# Fitting a nanobody to an acylphosphatase

Let's begin with the surface our nanobody covers: two helices and their neighboring loops on an acylphosphatase from Alphaproteobacteria. Here tryptophans, prolines, a leucine and an isoleucine lie among charged side chains.

Here is the target: MITYKLHIYGKVQGVWYRKWFHDEAMRLNIHGYVKNSKNYNKVEAVIQGEIESINKIIKLSTIGPPNSSVIKITKILINDNIIYNDFEII

And here is the starting nanobody: QVQLVESGGGLVQAGGSLRLSCAASGFTFSSFPMYWYRQAPGKEREWVAAINSNGSLTEYADSVKGRFTISRDNAKNTVYLQMNSLKPEDTAVYYCYVFKRGSYWGQGTQVTVSA

Predicted complex (target, then binder):
């Protein structure tokens, strides 16, 4: 069980990116949340799950939903012991 | 109305190859990324491969990378999955998937790989 914070940069707001990300997270049994950043070219996510699932959603995120264009994803390991029980769109 | 129809599944011996097709209709296919998923008996549906709208970017699950190739023909509204070096672990129902404000799935095609 690993937790990452993702910063997803590009044309990622206004293209249903959070809904798409939520649906993929649920299929992968990933918990946490996704939200639009105040910076219009960024979406933020907290993803908690097995490392294989984490690797899959990161790969999928580079493709994204239609009309999205991802230029960079950064990930930060989180060691705060918080347990997430669902996946929310904030 | 979005429709996705998979074909090309079957029974094959380990080490063999199959090519799956997914015929799409009811949306502007050339504007949408396309995906393959699979579901083995008693397991959850898992992602296999993805391709962006013009085919310039592909991604694969680690378990199939190097063996499977996703491609598309936008003139025929069809996405393909070439599966080489098949293993018994690849036995599953394979689904075509598209996201259009929500999730849309085909009915699936069975792939069975015998030892």
């Amino acid at each position: 069980m690993i937790t990452y914070k993702l910063h997803i940069y590009g044309k990622v707001q206004g293209v249903w990116y959070r809904k798409w990300f939520h649906d993929e997270a649920m299929r992968l049994n990933i918990h946490g949340y996704v939200k639009n950043s105040k910076n219009y070219n960024k979406v933020e996510a907290v993803i908690q799950g097995e490392i294989e699932s984490i690797n899959k959603i990161i790969k999928l995120s580079t493709i994204g939903p239609p009309n999205s264009s991802v230029i960079k994803i950064t990930k930060i390991l989180i060691n705060d012991n918080i347990i997430y029980n669902d996946f929310e769109i904030i | 109305q979005v429709q996705l129809v998979e074909s090309g599944g079957g029974l094959v011996q380990a080490g063999g190859s199959l090519r799956l097709s997914c015929a799409a209709s009811g949306f502007t296919f050339s504007s949408f990324p396309m995906y393959w998923y699979r579901q083995a008996p008693g397991k959850e549906r898992e992602w296999v491969a993805a391709i962006n709208s013009n085919g310039s970017l592909t991604e694969y699950a680690d378990s199939v990378k190097g063996r499977f190739t996703i491609s598309r023909d936008n003139a025929k509204n069809t996405v393909y999955l070439q599966m080489n070096s098949l293993k018994p672990e690849d036995t599953a129902v394979y689904y075509c998937y598209v996201f259009k404000r929500g999730s849309y799935w085909g009915q699936g095609t069975q792939v069975t790989v015998s030892a």

Every structure, and every verdict on binding, is computed rather than measured. Residues are numbered sequentially along each chain, without an antibody numbering scheme.

## Y35W

In the binder's CDR1, Y35 rests against target L60 and hydrogen-bonds to target W20 and the G64 backbone. I'm flagging Y35W as probably far looser than the starting design.

The variant has no reliable pose. Tryptophan is bulkier and lacks the hydroxyl, so it may fit poorly here.

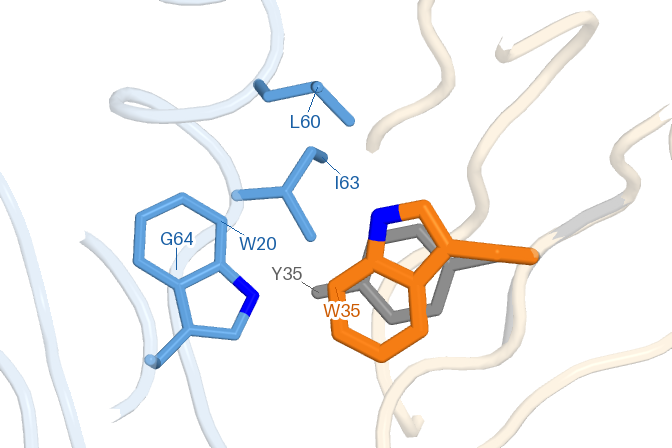
Y35W laid onto the earlier pose, with the old side chain gray, the new one orange, and target W20, L60, I63 and G64 blue. Dashes in these pictures mark polar contacts in a single prediction; the text counts only contacts that most of the models share.

## P33I/Y35W

This variant pairs that tryptophan with a substitution at binder P33, which nestles against target I63, P65 and P66. What is modeled is P33I/Y35W, and it appears to impair binding severely.

Again the placement is uncertain. Isoleucine does not rescue Y35W, though its own effect stays hidden.

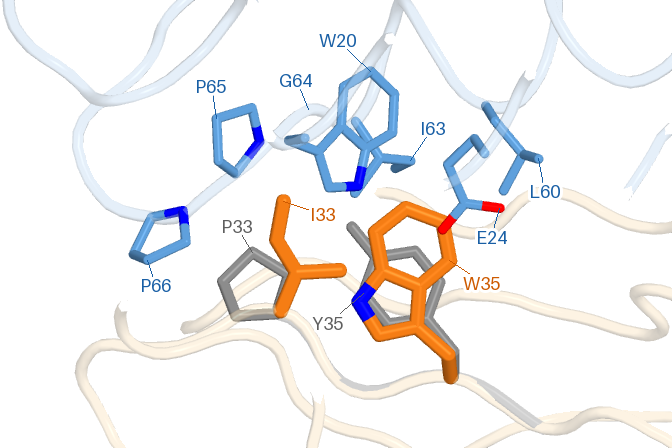
P33I/Y35W laid onto the earlier pose, near target W20, L60, I63 and P65.

## P33L/F99Y

Now binder P33 becomes leucine, while F99 in CDR3, which touches target W16, K19, W20 and P65, gains a hydroxyl. Think of P33L/F99Y as a large predicted downgrade.

No convincing complex emerges. Both positions face target P65, so either substitution might crowd that loop.

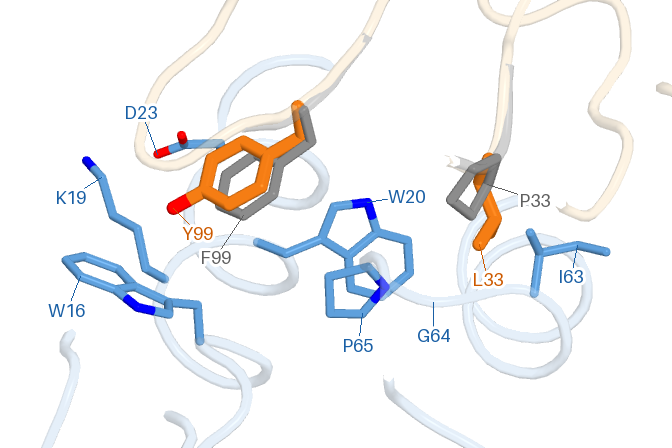
P33L/F99Y laid onto the earlier pose, near target W16, W20, I63 and P65.

## P33M/F99Y

Suppose flexible methionine takes over the proline's place against target I63, P65 and P66, again alongside F99Y. I'd flag P33M/F99Y as probably much looser than the start.

Its contacts are unresolved too. Since both pairings share F99Y, we cannot separate that tyrosine from the loss of proline.

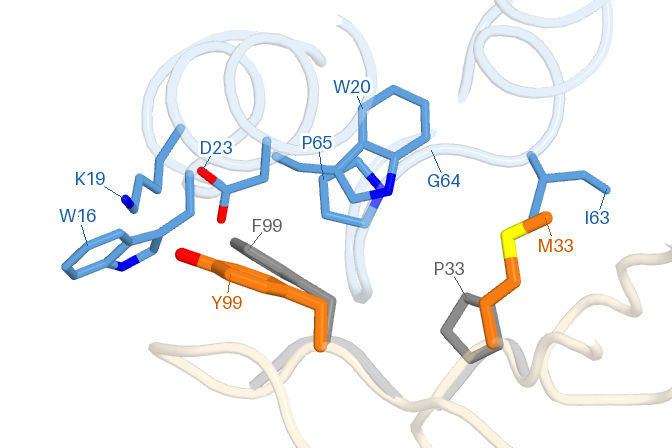
P33M/F99Y laid onto the earlier pose, near target W16, W20, I63 and P65.

## F99W/S103Q

Here binder F99, beside the target's tryptophans, becomes tryptophan itself, and CDR3's S103, hydrogen-bonded to target R27, becomes glutamine. Modeled together, they appear to enhance binding greatly, and we carry both forward.

W99 keeps the old contacts, reaches target P66 and D23, and hydrogen-bonds to D23. Q103 still bonds to R27. Elsewhere, binder Y37 gains a hydrogen bond to target R27, and binder Y97 one to target E24, while Y35 loses its bond to target W20. The indole's broader face and NH donor plausibly explain the gain, although the pair shares the credit.

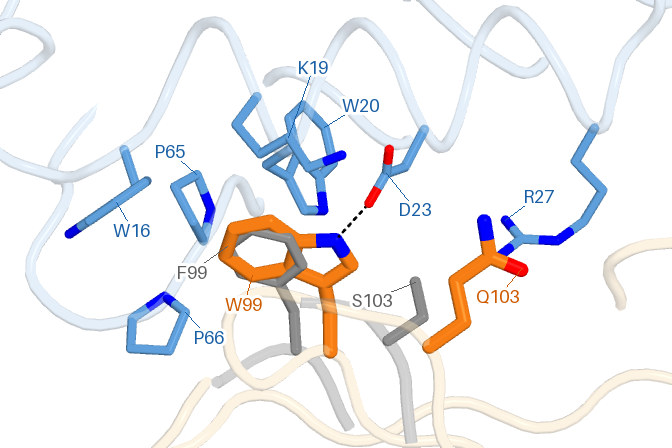
F99W/S103Q with target W16, W20, D23, R27 and P66.

## F32L

Back in CDR1, binder F32 leans on target P66. Think of F32L as a predicted downgrade from the best design so far.

Leucine still touches P66, so the contacts alone don't explain it. Perhaps a flat aromatic face suits the proline ring better.

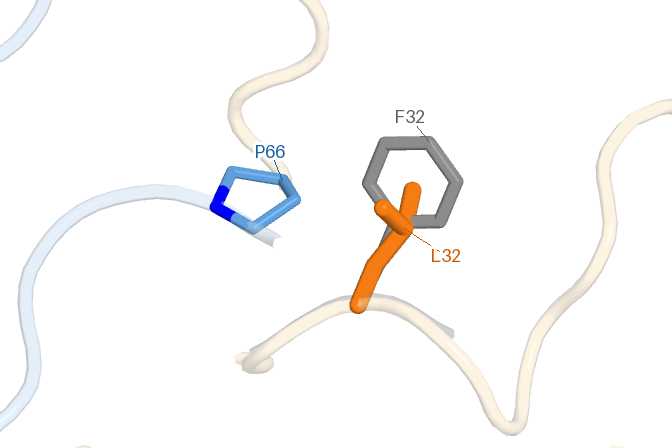
F32L beside target P66.

## L57H/E59W

In CDR2, binder L57 lies against target T62 and I63, and binder E59 against target K59 and I63. I'm flagging L57H/E59W as probably far looser than the best design so far.

We get no dependable pose. Two rigid rings may be hard to accommodate along this helix.

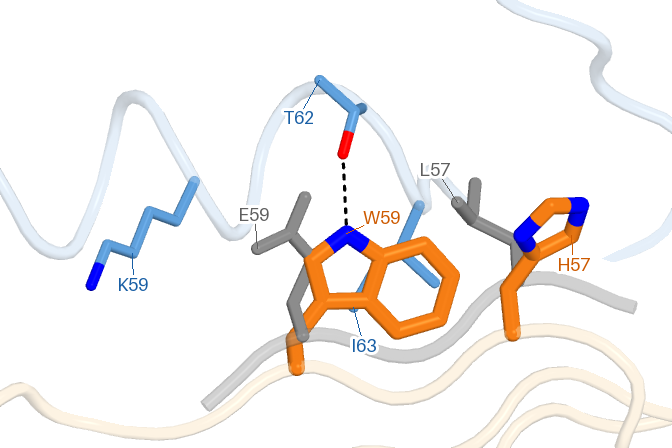
L57H/E59W with target K59, T62 and I63.

## L57K

Take that same leucine, against target T62 and I63, and substitute lysine. What is modeled this time is L57K alone, and it appears to enhance binding, so we keep it.

K57 retains the packing and adds hydrogen bonds to the backbone of target T62 and V70. Its carbon chain likely stands in for leucine while its amine reaches backbone carbonyls.

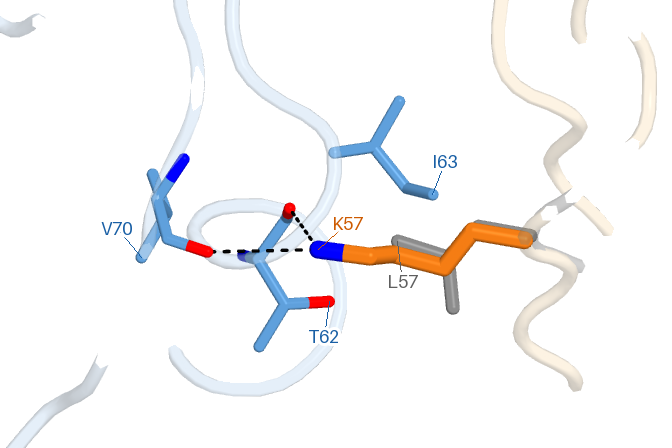
L57K with target T62, I63 and V70.

## Y35D/E59P/Y97F

Binder Y35 currently contacts target L60 and G64. Binder E59 touches target K59 and I63 and now hydrogen-bonds to T62, while CDR3's Y97 bonds to target E24 and R27. Think of Y35D/E59P/Y97F as a steep downgrade in expected binding.

The complex is poorly defined, and each substitution is suspect: aspartate puts charge near a leucine, proline may distort the strand, and phenylalanine lacks the bonding hydroxyl.

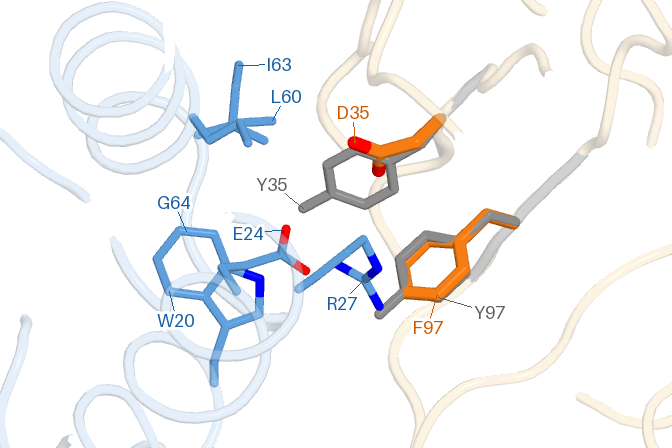
Y35D and Y97F laid onto the earlier pose, near target E24, R27, L60 and G64.

## P33V/R101P

Binder P33 meets target I63, P65 and P66, and R101 in CDR3 lies on target W16. I'd flag P33V/R101P as probably looser than the best design so far.

P101 still touches W16, but V33 holds only I63. Binder N52 also leaves target I63, Y97 loses its bond to target E24, and Y35 switches its bond from target G64 to W20. Losing the packing on the target's prolines may be the cost, though R101P could contribute.

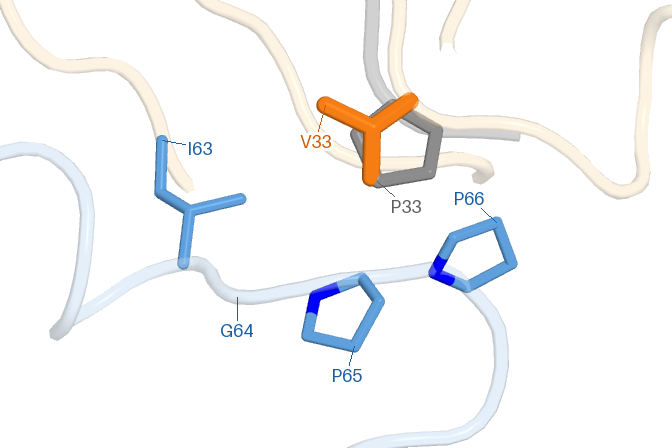
P33V with target I63, G64, P65 and P66.

## S31F/E59D

S31 in the binder's CDR1 only grazes target P66, whereas binder E59 engages target K59, T62 and I63. As modeled, S31F/E59D appears to impair binding sharply.

F31 still just brushes P66. D59 keeps K59 but loses I63 and the T62 hydrogen bond. Binder W99 also loses target P66, although Q103 gains a bond to the target's D23 backbone. Aspartate may simply be too short, but it isn't tested alone.

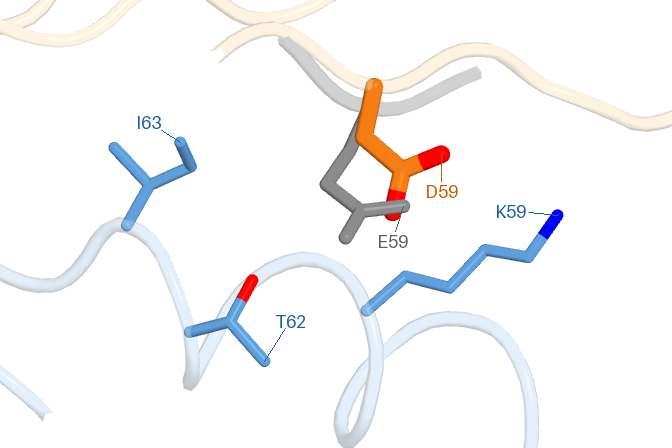
E59D with target K59, T62 and I63.

## A50T/N52E/E59D

Within the binder's CDR2, A50 skims target L60 and I63, N52 rests on I63, and E59 spans target K59, T62 and I63. Think of A50T/N52E/E59D as a major computed downgrade.

There is no trustworthy pose to inspect. Surrounding the nonpolar I63 with carboxylates and a hydroxyl is one possible cause.

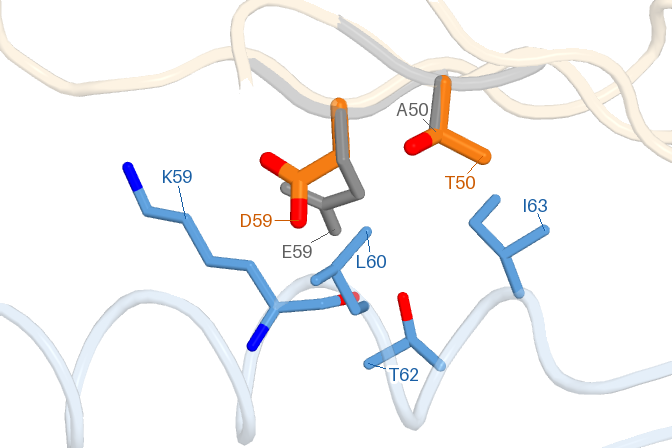
A50T and E59D laid onto the earlier pose, near target K59, L60, T62 and I63.

## S31W/N52Y

Now aromatics replace binder S31, at the fringe of target P66, and binder N52, against target I63. I'm flagging S31W/N52Y as probably much looser than the best design so far.

The nanobody cannot be placed with confidence. One or both rings may lack room.

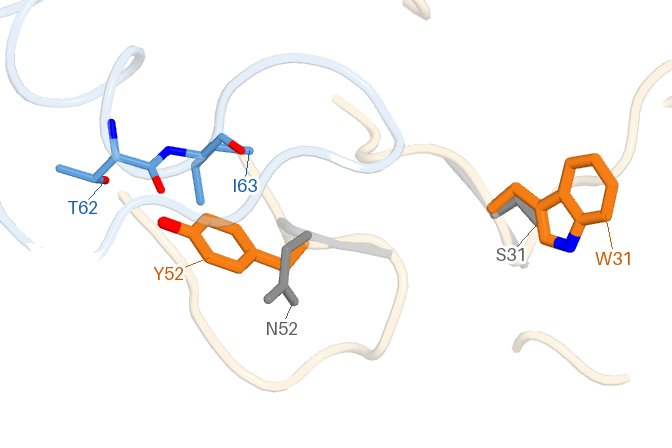
S31W/N52Y laid onto the earlier pose, near target T62 and I63.

## E59I/R101K/Q103S

Binder E59 contacts target K59, T62 and I63, R101 touches target W16, and Q103 bonds to target R27. What is modeled here is E59I/R101K/Q103S, and it appears to enhance binding. All three go forward, returning position 103 to serine.

I59 gives up the T62 bond but packs against target L60 as well as K59 and I63. K101 and S103 keep their predecessors' contacts. Elsewhere, binder Y35 and K57 lose their bonds to the target's G64 and T62 backbones, respectively, and binder N52 leaves I63. A better nonpolar fit at 59 may outweigh those losses, though no variant isolates it.

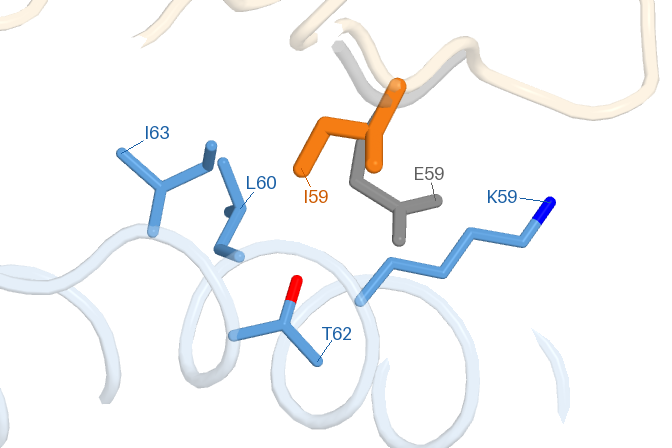
E59I with target K59, L60, T62 and I63.

## P33R

Here arginine replaces the binder's proline against target I63, P65 and P66. Think of P33R as a large predicted downgrade.

No clear pose results. A long, charged side chain probably suits this snug, nonpolar spot poorly, and a preference for proline fits every variant at this position.

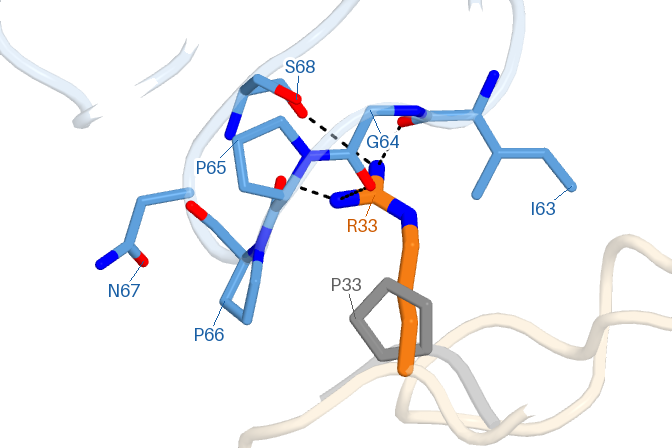
P33R laid onto the earlier pose, near target I63, P65, P66 and N67.

## I59E/W99F

Binder I59 covers target K59, L60 and I63, and W99 reaches from target W16 to D23 and P66. I'd flag I59E/W99F, which restores their starting residues, as probably far looser than the best design so far.

E59 regains its bond to target T62 but loses L60, and F99 loses D23 and P66. Binder Y35 and K57 recover hydrogen bonds, while Y37 loses its bond to target R27. This suggests that the packing and the D23 bond together matter more than the recovered bonds.

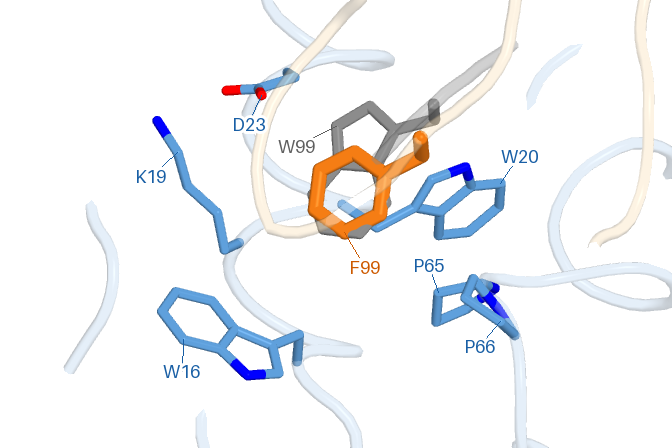
W99F with target W16, K19, W20, D23, P65 and P66.

## L57K/E59I/F99W/R101K

These substitutions make up the best design overall, which has a confidently modeled interface and is predicted to bind far better than the start.

Here is its sequence: QVQLVESGGGLVQAGGSLRLSCAASGFTFSSFPMYWYRQAPGKEREWVAAINSNGSKTIYADSVKGRFTISRDNAKNTVYLQMNSLKPEDTAVYYCYVWKKGSYWGQGTQVTVSA

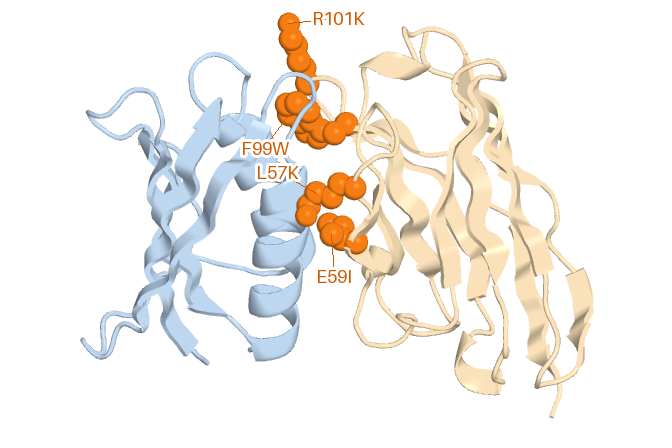
The whole final complex, with the target pale blue, the binder pale orange, and side chains that differ from the start as orange spheres.

So what does this target want? The predictions favor tryptophan at binder position 99, lying against target W16 and W20 and bonding to D23, and isoleucine at 59, covering target L60 and I63, though neither is tested alone. They favor lysine over leucine at 57, beside target T62.

They also favor keeping the binder's CDR1 contacts: aromatic F32 and compact P33 on the target's proline loop, and Y35 on target L60. Around these, binder Y37, Y97 and S103 offer hydroxyls to target R27, and K101 lies on target W16. In the framework, which is never varied, W47 and W105 add packing, while E46 and D62 form salt bridges with target K56 and K59.

What the predictions discourage is leucine at 32, arginine at 33 and tryptophan at 35, along with the combinations that otherwise replace P33, shorten position 59 to aspartate, or enlarge positions 31 and 52.